Researcher: How does a nanobody grip a surface where arginines and glutamates mingle with greasy side chains and loop backbone, and burying a polar group costs its bonds to water? That is the problem posed by this YlxR domain-containing protein from unclassified Chloroflexota.

The target: MKHIPQRTCIACREVKPKRQLIRVVYSSATRIAEVDRSGRKPGRGAYLCSASSCWGKRLSKNRLEHVLRGRIGNENWADIVRSGAELTANVEERSLEVGDLE

The starting nanobody: EVQLQASGGGFVQPGGSLRLSCAASGSLSSFFAVGWFRQAPGKEREFVSAINLLYDDASYYADSVKGRFTISRDNSKNTVYLQMNSLRAEDTATYYCAPAGFNFKASSVKYWGQGTQVTVSS

Predicted complex (target, then binder):
């Protein structure tokens, strides 16, 4: 039996396999959140799509803090948004203008 | 901004092999995933293979290339490779590499770089 863990993107709220999402991990010890480049760092995680639209206006600092159950500083927030923008540059989840599906 | 450039195309006989390179202008860690796509004359651009660079052990293949193509990366050279073995005439296409999202669809790519031509012919 193959089971692929699923998570909900905190920005668009779609459910997707965990490996298709970018994890942001929070350490209560340091009060720092970061993109988890291994997927295995200890701490509470939030998940977002690998598409630029979920790292833009759909993502709010308050929503991320709520999911992580911790406050993050403004510079830490800016670093997270920058990392997500880099990882999703040139990728768009919704392809309405090109009409392609699947 | 980190960019991707495909290279390594050429002419090859059926059954032959070729390795394509997708060189990044910076660190591969800037990408969630990198994918190879191809476009044959008169056809839509289609997915070939992808590698998840964030979690580094997940590789994906279109059914038509499984068992024949292998995707890999070399972080020290900031390059993703596509090893193409047992090539067939239907593999003839322009091959492109691009950042890929979770669904590996060509329609999710905002901007395309130049491709590299692969021609399989006797």

Modeller: All structures and binding effects here are computed, with nothing measured. Numbering is sequential along each chain, not an antibody scheme. Replacements are always in the binder, and each variant is compared with the incumbent, the best design so far.

Researcher: CDR2's Tyr55 hydrogen-bonds to the backbone of target Leu21 and Arg23, and CDR3's Phe102 rests against target Lys16, Gln20 and Glu93. Are Tyr55Phe and Phe102Ile likely to hurt?

Modeller: Yes, predicted binding worsens, with no reliable placement, so the starting design stays. Losing the hydroxyl or branching at 102 could be responsible.

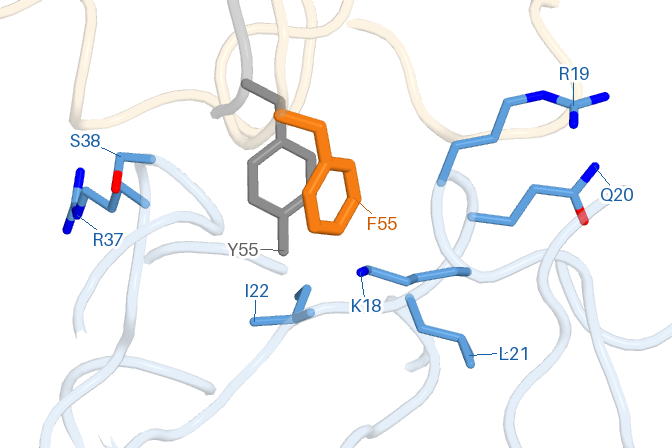
Tyr55Phe near target Leu21 and Arg37, with the old side chain gray, the new orange and the target blue. These views use one predicted model apiece and draw its polar contacts as dashes; the text goes by what most predictions agree on, which may be fewer bonds.

Researcher: CDR2's Leu54 touches target Ile22 and Arg37. Will the target be bound less tightly after Leu54Phe with Phe102Leu?

Modeller: No, far more tightly in the prediction, and this becomes the incumbent. Phe54 additionally reaches target Val35, Asp36 and Leu87, while Leu102's backbone bonds to target Gln20 instead of Ser50. The ring plausibly fills a largely hydrophobic patch better, though either replacement may contribute.

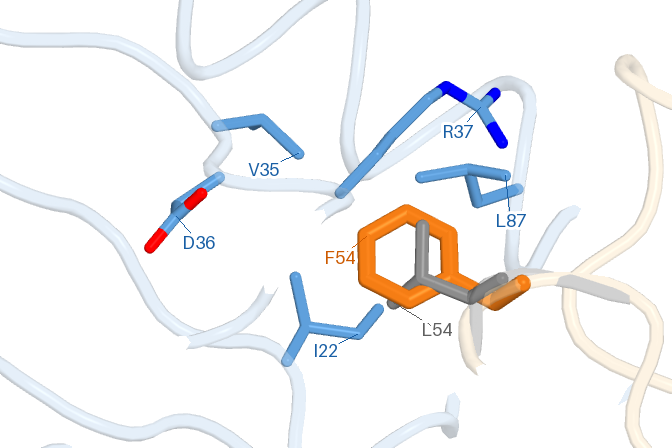
Leu54Phe among target Ile22, Val35, Arg37 and Leu87.

Researcher: Phe54 now occupies that patch, and CDR1's Ser30 grazes target Glu86 and Leu87. Do Ser30Asn and Phe54Tyr leave binding intact?

Modeller: No, they are predicted to impair it severely. Asn30 remains peripheral. Tyr54 bonds to the backbone of target Arg23 and Asp36 but leaves Val35 and Leu87, and the binder's Tyr55 loses its Arg23 bond. The hydroxyl may pull the ring off its hydrophobic seat.

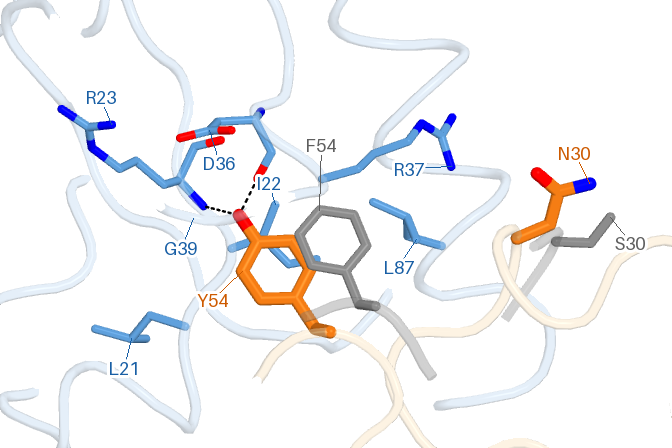
Phe54Tyr and Ser30Asn, with target Arg23, Asp36 and Leu87.

Researcher: CDR2's Asn52 skims target Arg19, and CDR3's Val109 skims target Asn90. Would Asn52Asp and Val109Glu be worth keeping?

Modeller: No, predicted binding declines steeply, and no dependable complex emerges. Such light contacts explain little, though partly burying new carboxylates could be costly.

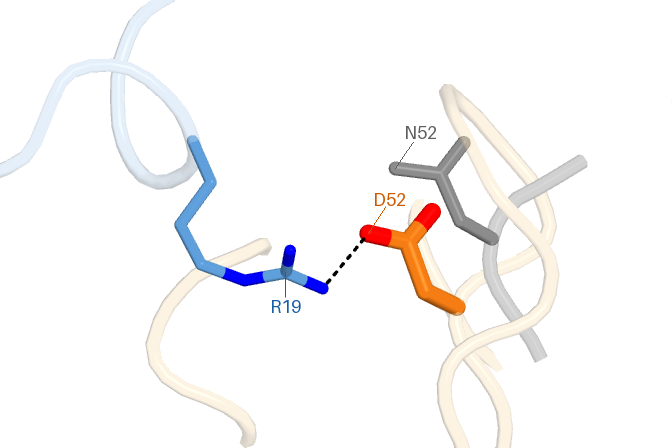
Asn52Asp beside target Arg19.

Researcher: CDR3's Ser108 hydrogen-bonds to the backbone of target Glu92. Does Ser108Tyr, with Val109Ile next door, weaken the hold?

Modeller: No, the modelled hold becomes firmer, and both are carried forward. Tyr108 keeps the backbone-to-backbone bond and lies against target Glu92 and Glu93, while Ile109 only brushes Asn90 and Val91. The ring probably adds surface by covering the glutamates' carbon stems.

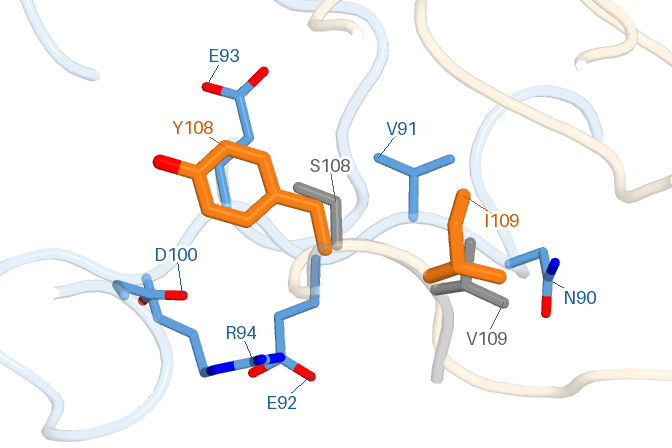
Ser108Tyr and Val109Ile along target Asn90 to Glu93.

Researcher: CDR3's Pro99 nestles against target Asn90, bonding through its backbone. Does Pro99Glu, with Tyr108Arg on that glutamate pair, sacrifice strength?

Modeller: Yes, predicted strength falls. Glu99 keeps the Asn90 contacts, and Arg108 shifts toward target Glu93 and Arg94 without forming a salt bridge. Losing proline's rigidity or the ring's cover of Glu92 may be the cost.

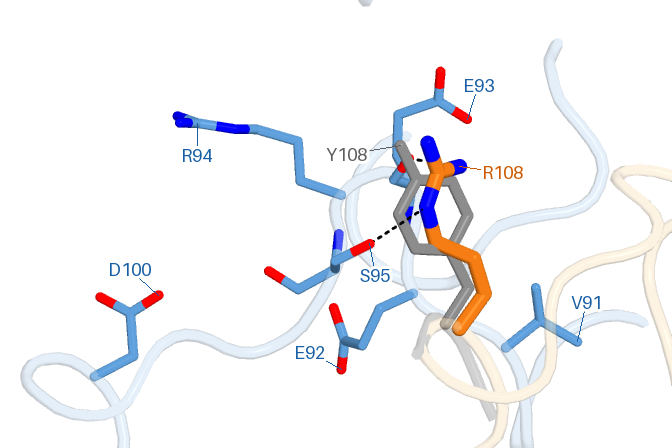
Tyr108Arg near target Glu92, Glu93 and Arg94.

Researcher: Besides its backbone bonds, Tyr55 touches target Arg19 and Arg37 to Gly39. CDR3's Lys110 bonds to target Ser52, Ala89 and Asn90. Are Tyr55Ser and Lys110Arg likely to hurt?

Modeller: No, the predicted interaction stays about the same, so the incumbent remains. Ser55 gives up nearly all those contacts. Arg110 loses the Ser52 bond but forms a salt bridge with target Glu92, and the binder's Tyr60, Leu102 and Phe104 gain contacts with target Arg19. These gains may offset the loss.

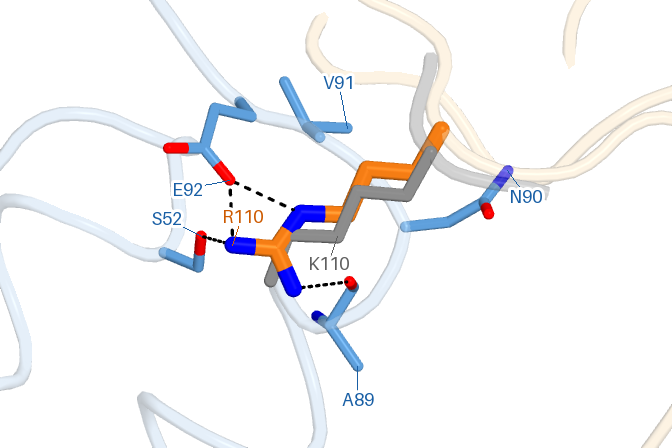
Lys110Arg with target Ser52, Asn90 and Glu92.

Researcher: CDR1's Phe32 spans target Gln20, Leu21, Ile22 and Ser50, while Tyr108 covers the glutamates. Is binding looser after Phe32Leu and Tyr108Leu?

Modeller: Yes, it is expected to loosen. Leu108 keeps the same partners, but Leu32 lets go of target Gln20 and Leu21 while picking up Leu87. Flat rings may cover these surfaces better than leucine does.

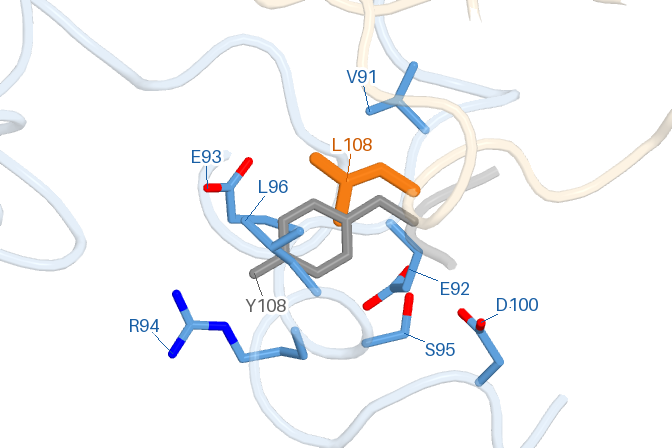
Tyr108Leu beside target Glu92 and Glu93.

Researcher: The backbone of CDR1's Ser29 bonds to target Arg37, and CDR2's Asp57 has no lasting partner. Do Ser29Asp and Asp57Gly leave binding intact?

Modeller: Yes, and predicted binding improves, giving a new incumbent. Asp29 keeps the bond and also leans on Arg37. The binder's Tyr55 gains a backbone-to-backbone bond with that arginine, though Phe54 leaves target Ile22 and Asp36. Gly57 makes no steady contact but might let CDR2 settle differently.

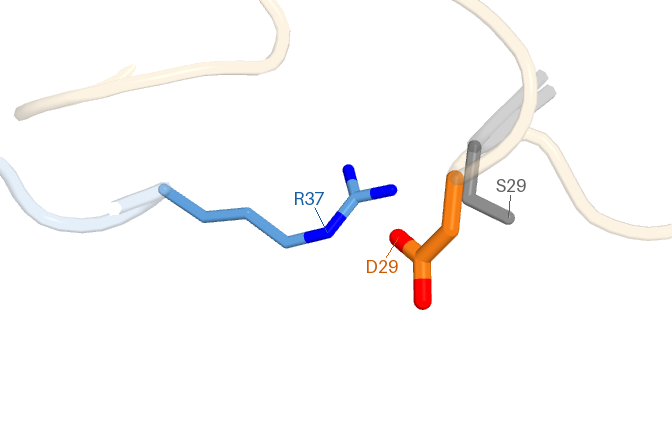
Ser29Asp beside target Arg37.

Researcher: Pro99 and CDR3's Tyr111 both bond to target Asn90 through their backbones. Would Pro99Ala and Tyr111Ile be worth adopting?

Modeller: No, computed binding drops sharply, with no trustworthy arrangement. These side chains may shape the loop that presents those backbone groups.

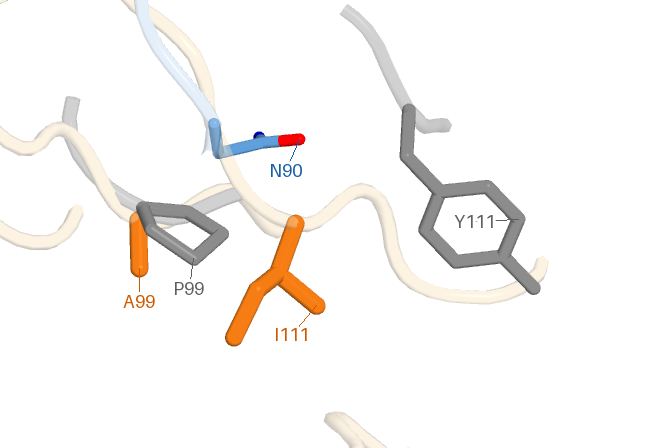
Pro99Ala and Tyr111Ile near target Asn90, laid onto the earlier design's pose.

Researcher: Phe54 now sits against target Val35, Arg37 and Leu87. Does Phe54Asn, with Tyr111Ser at the Asn90 contact, reduce the hold?

Modeller: Yes, the predicted hold is greatly reduced, and the binder's position becomes uncertain. A small amide would cover that greasy patch poorly, although losing Tyr111 could also matter.

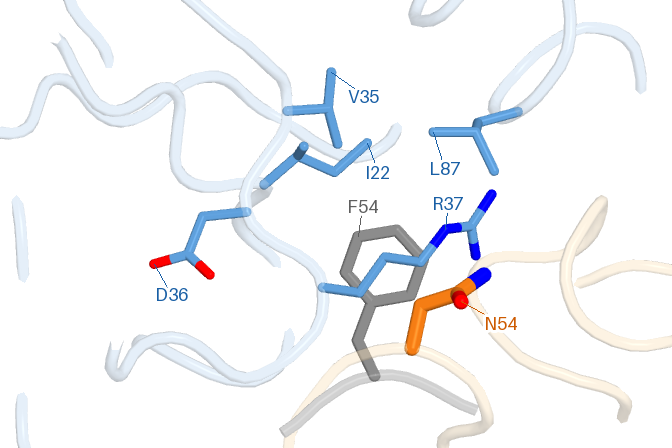
Phe54Asn near target Val35, Arg37 and Leu87, laid onto the earlier design's pose.

Researcher: CDR3's Gly101 makes a backbone bond to target Ser50. Does Gly101Phe, with Pro99Asn beside target Asn90, cost strength?

Modeller: Yes, a great deal in the prediction. Phe101 touches target Ser50, Ala51 and Val91, and Asn99 bonds to the backbone of target Leu87, but their original bonds to Ser50 and Asn90 vanish. The added bulk may displace the loop.

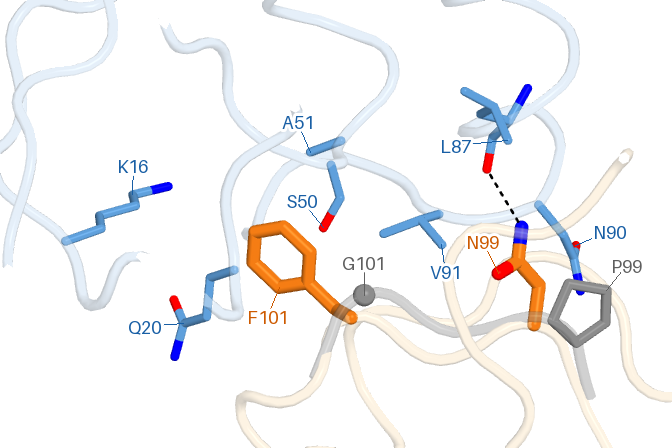
Gly101Phe and Pro99Asn near target Ser50, Asn90 and Val91.

Researcher: Leu102 now touches target Arg19 and bonds through its backbone to Arg19 and Gln20. Neighbouring Asn103 grazes target Gln20 and Val91. Are Leu102Phe and Asn103Gly likely to hurt?

Modeller: Yes, the modelled interaction weakens. Gly103 has no steady partner. Phe102 trades both bonds for one to target Ser50, which the binder's Gly101 releases. The ring seems to shift the loop's bonding pattern.

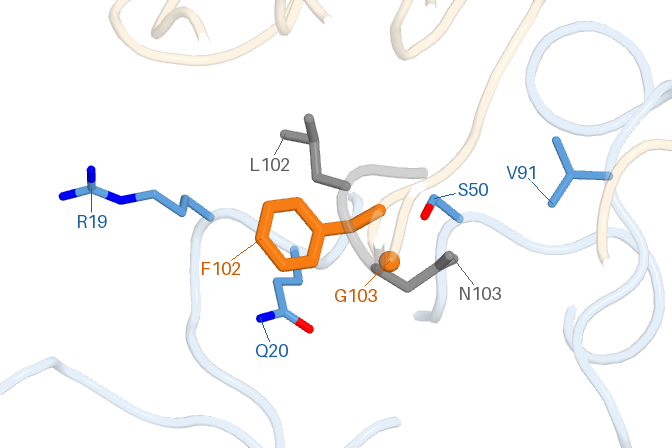
Leu102Phe and Asn103Gly near target Arg19, Gln20 and Ser50.

Researcher: CDR1's Phe31 lightly meets target Arg37 and Leu87, while Phe32 covers target Arg19 to Ile22 and Ser50. Is binding less tight after Phe31Asp and Phe32His?

Modeller: Yes, it is predicted to be far less tight, with no convincing docked structure. Both replacements make hydrophobic rings polar. Phe32's broader contact makes it the likelier loss, but that is an inference.

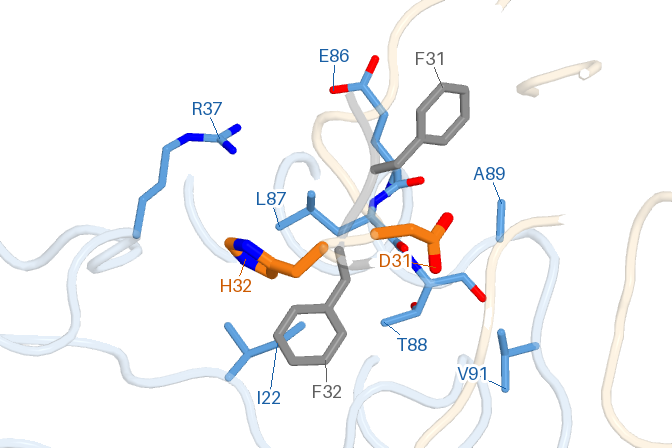
Phe31Asp and Phe32His near target Ile22, Arg37 and Leu87, laid onto the earlier design's pose.

Researcher: In CDR3, Ala100 brushes target Val91 and Phe104 rests on target Arg19. Do Ala100Val and Phe104Tyr leave binding intact?

Modeller: No, predicted binding suffers. Val100 gains nothing, Tyr104 leaves Arg19, and the binder's Pro99 loses its bond to target Asn90. The hydroxyl may prefer water, or valine may disturb the loop.

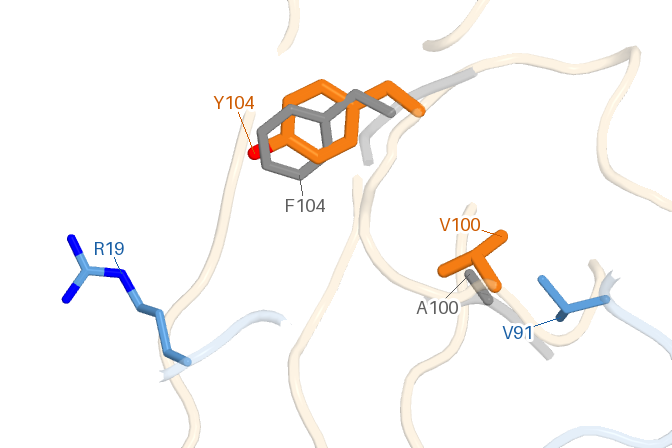
Ala100Val and Phe104Tyr with target Val91 and Arg19.

Researcher: Gly101 and Leu102 link the loop to target Ser50, Arg19 and Gln20. Would Gly101Ala and Leu102Phe be worth keeping?

Modeller: No, expected binding declines heavily. Ala101 touches target Val91 but loses the Ser50 bond, which Phe102 again takes over, and Pro99's bond to Asn90 goes. The drop exceeds that of the earlier Leu102Phe variant, hinting that even a methyl is unwelcome at 101.

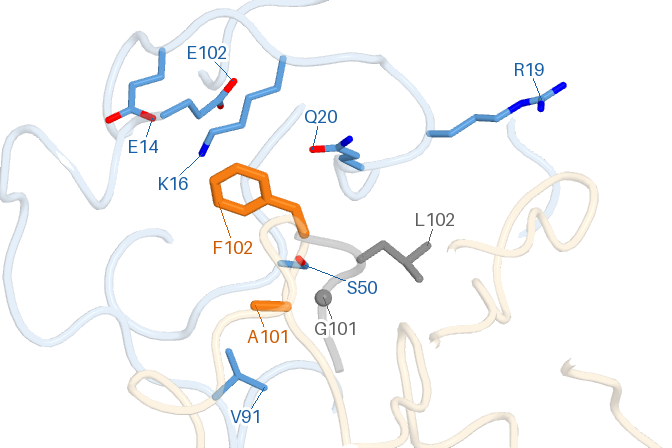
Gly101Ala and Leu102Phe near target Gln20, Ser50 and Val91.

Researcher: Asp29 leans on target Arg37, and Asn103 only skirts the target. Do Asp29Ser and Asn103Gly loosen the hold?

Modeller: No, the predicted hold is essentially unchanged, so the incumbent stays. Ser29 keeps the backbone bond, and Gly103 grazes target Glu93. This suggests that Gly57 mattered more than Asp29 earlier, and that Phe102 was the main liability when paired with Gly103.

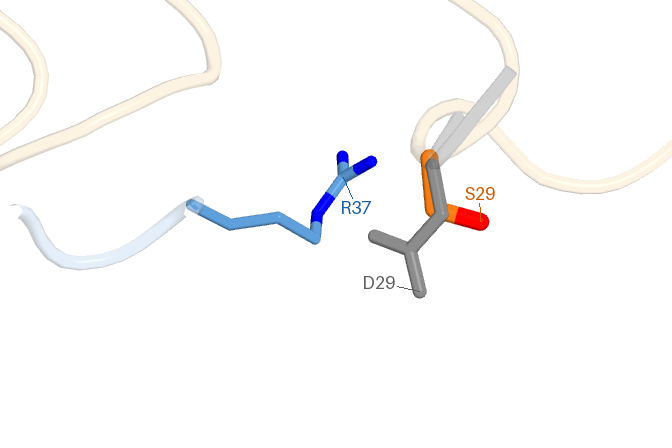
Asp29Ser beside target Arg37.

Researcher: Which design comes out best overall?

Modeller: The one carrying Ser29Asp, Leu54Phe, Asp57Gly, Phe102Leu, Ser108Tyr and Val109Ile. It is predicted to bind far better than the start, with a confidently modelled interface.

Its sequence: EVQLQASGGGFVQPGGSLRLSCAASGSLDSFFAVGWFRQAPGKEREFVSAINLFYDGASYYADSVKGRFTISRDNSKNTVYLQMNSLRAEDTATYYCAPAGLNFKASYIKYWGQGTQVTVSS

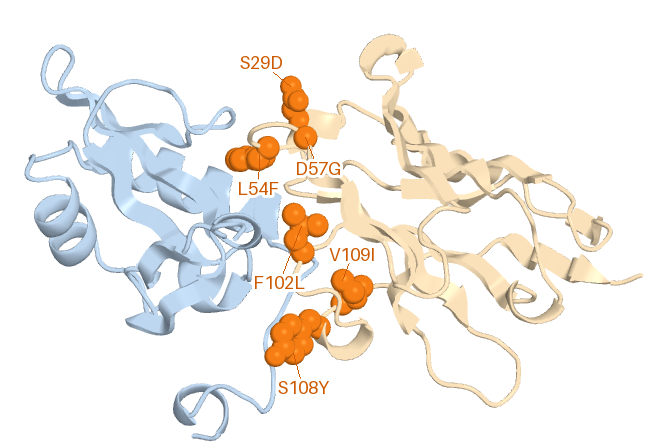
The whole final complex, with the target pale blue, the binder pale orange and the changed side chains as orange spheres.

Researcher: What does this target want from a binder?

Modeller: The predictions favor hydrophobic rings on its partly greasy patches: Phe32 across target Arg19 to Ile22, and Phe54 against target Val35, Arg37 and Leu87. They also favor a CDR3 that presents its backbone well, with Pro99, Lys110 and Tyr111 at target Asn90, Gly101 at Ser50, and Leu102 at Arg19 and Gln20. Tyr108 suits target Glu92 and Glu93, and Phe104 suits Arg19.

In the binder, position 29 accepts serine or aspartate, glycine looks useful at 57, and Tyr55 appears replaceable by serine alongside Arg110. The predictions discourage polar groups at 32 and 54, any side chain at 101, phenylalanine at 102, acids at 52 and 109 together, and replacing Pro99 or Tyr111. Because replacements came in pairs, each single-position preference remains an inference.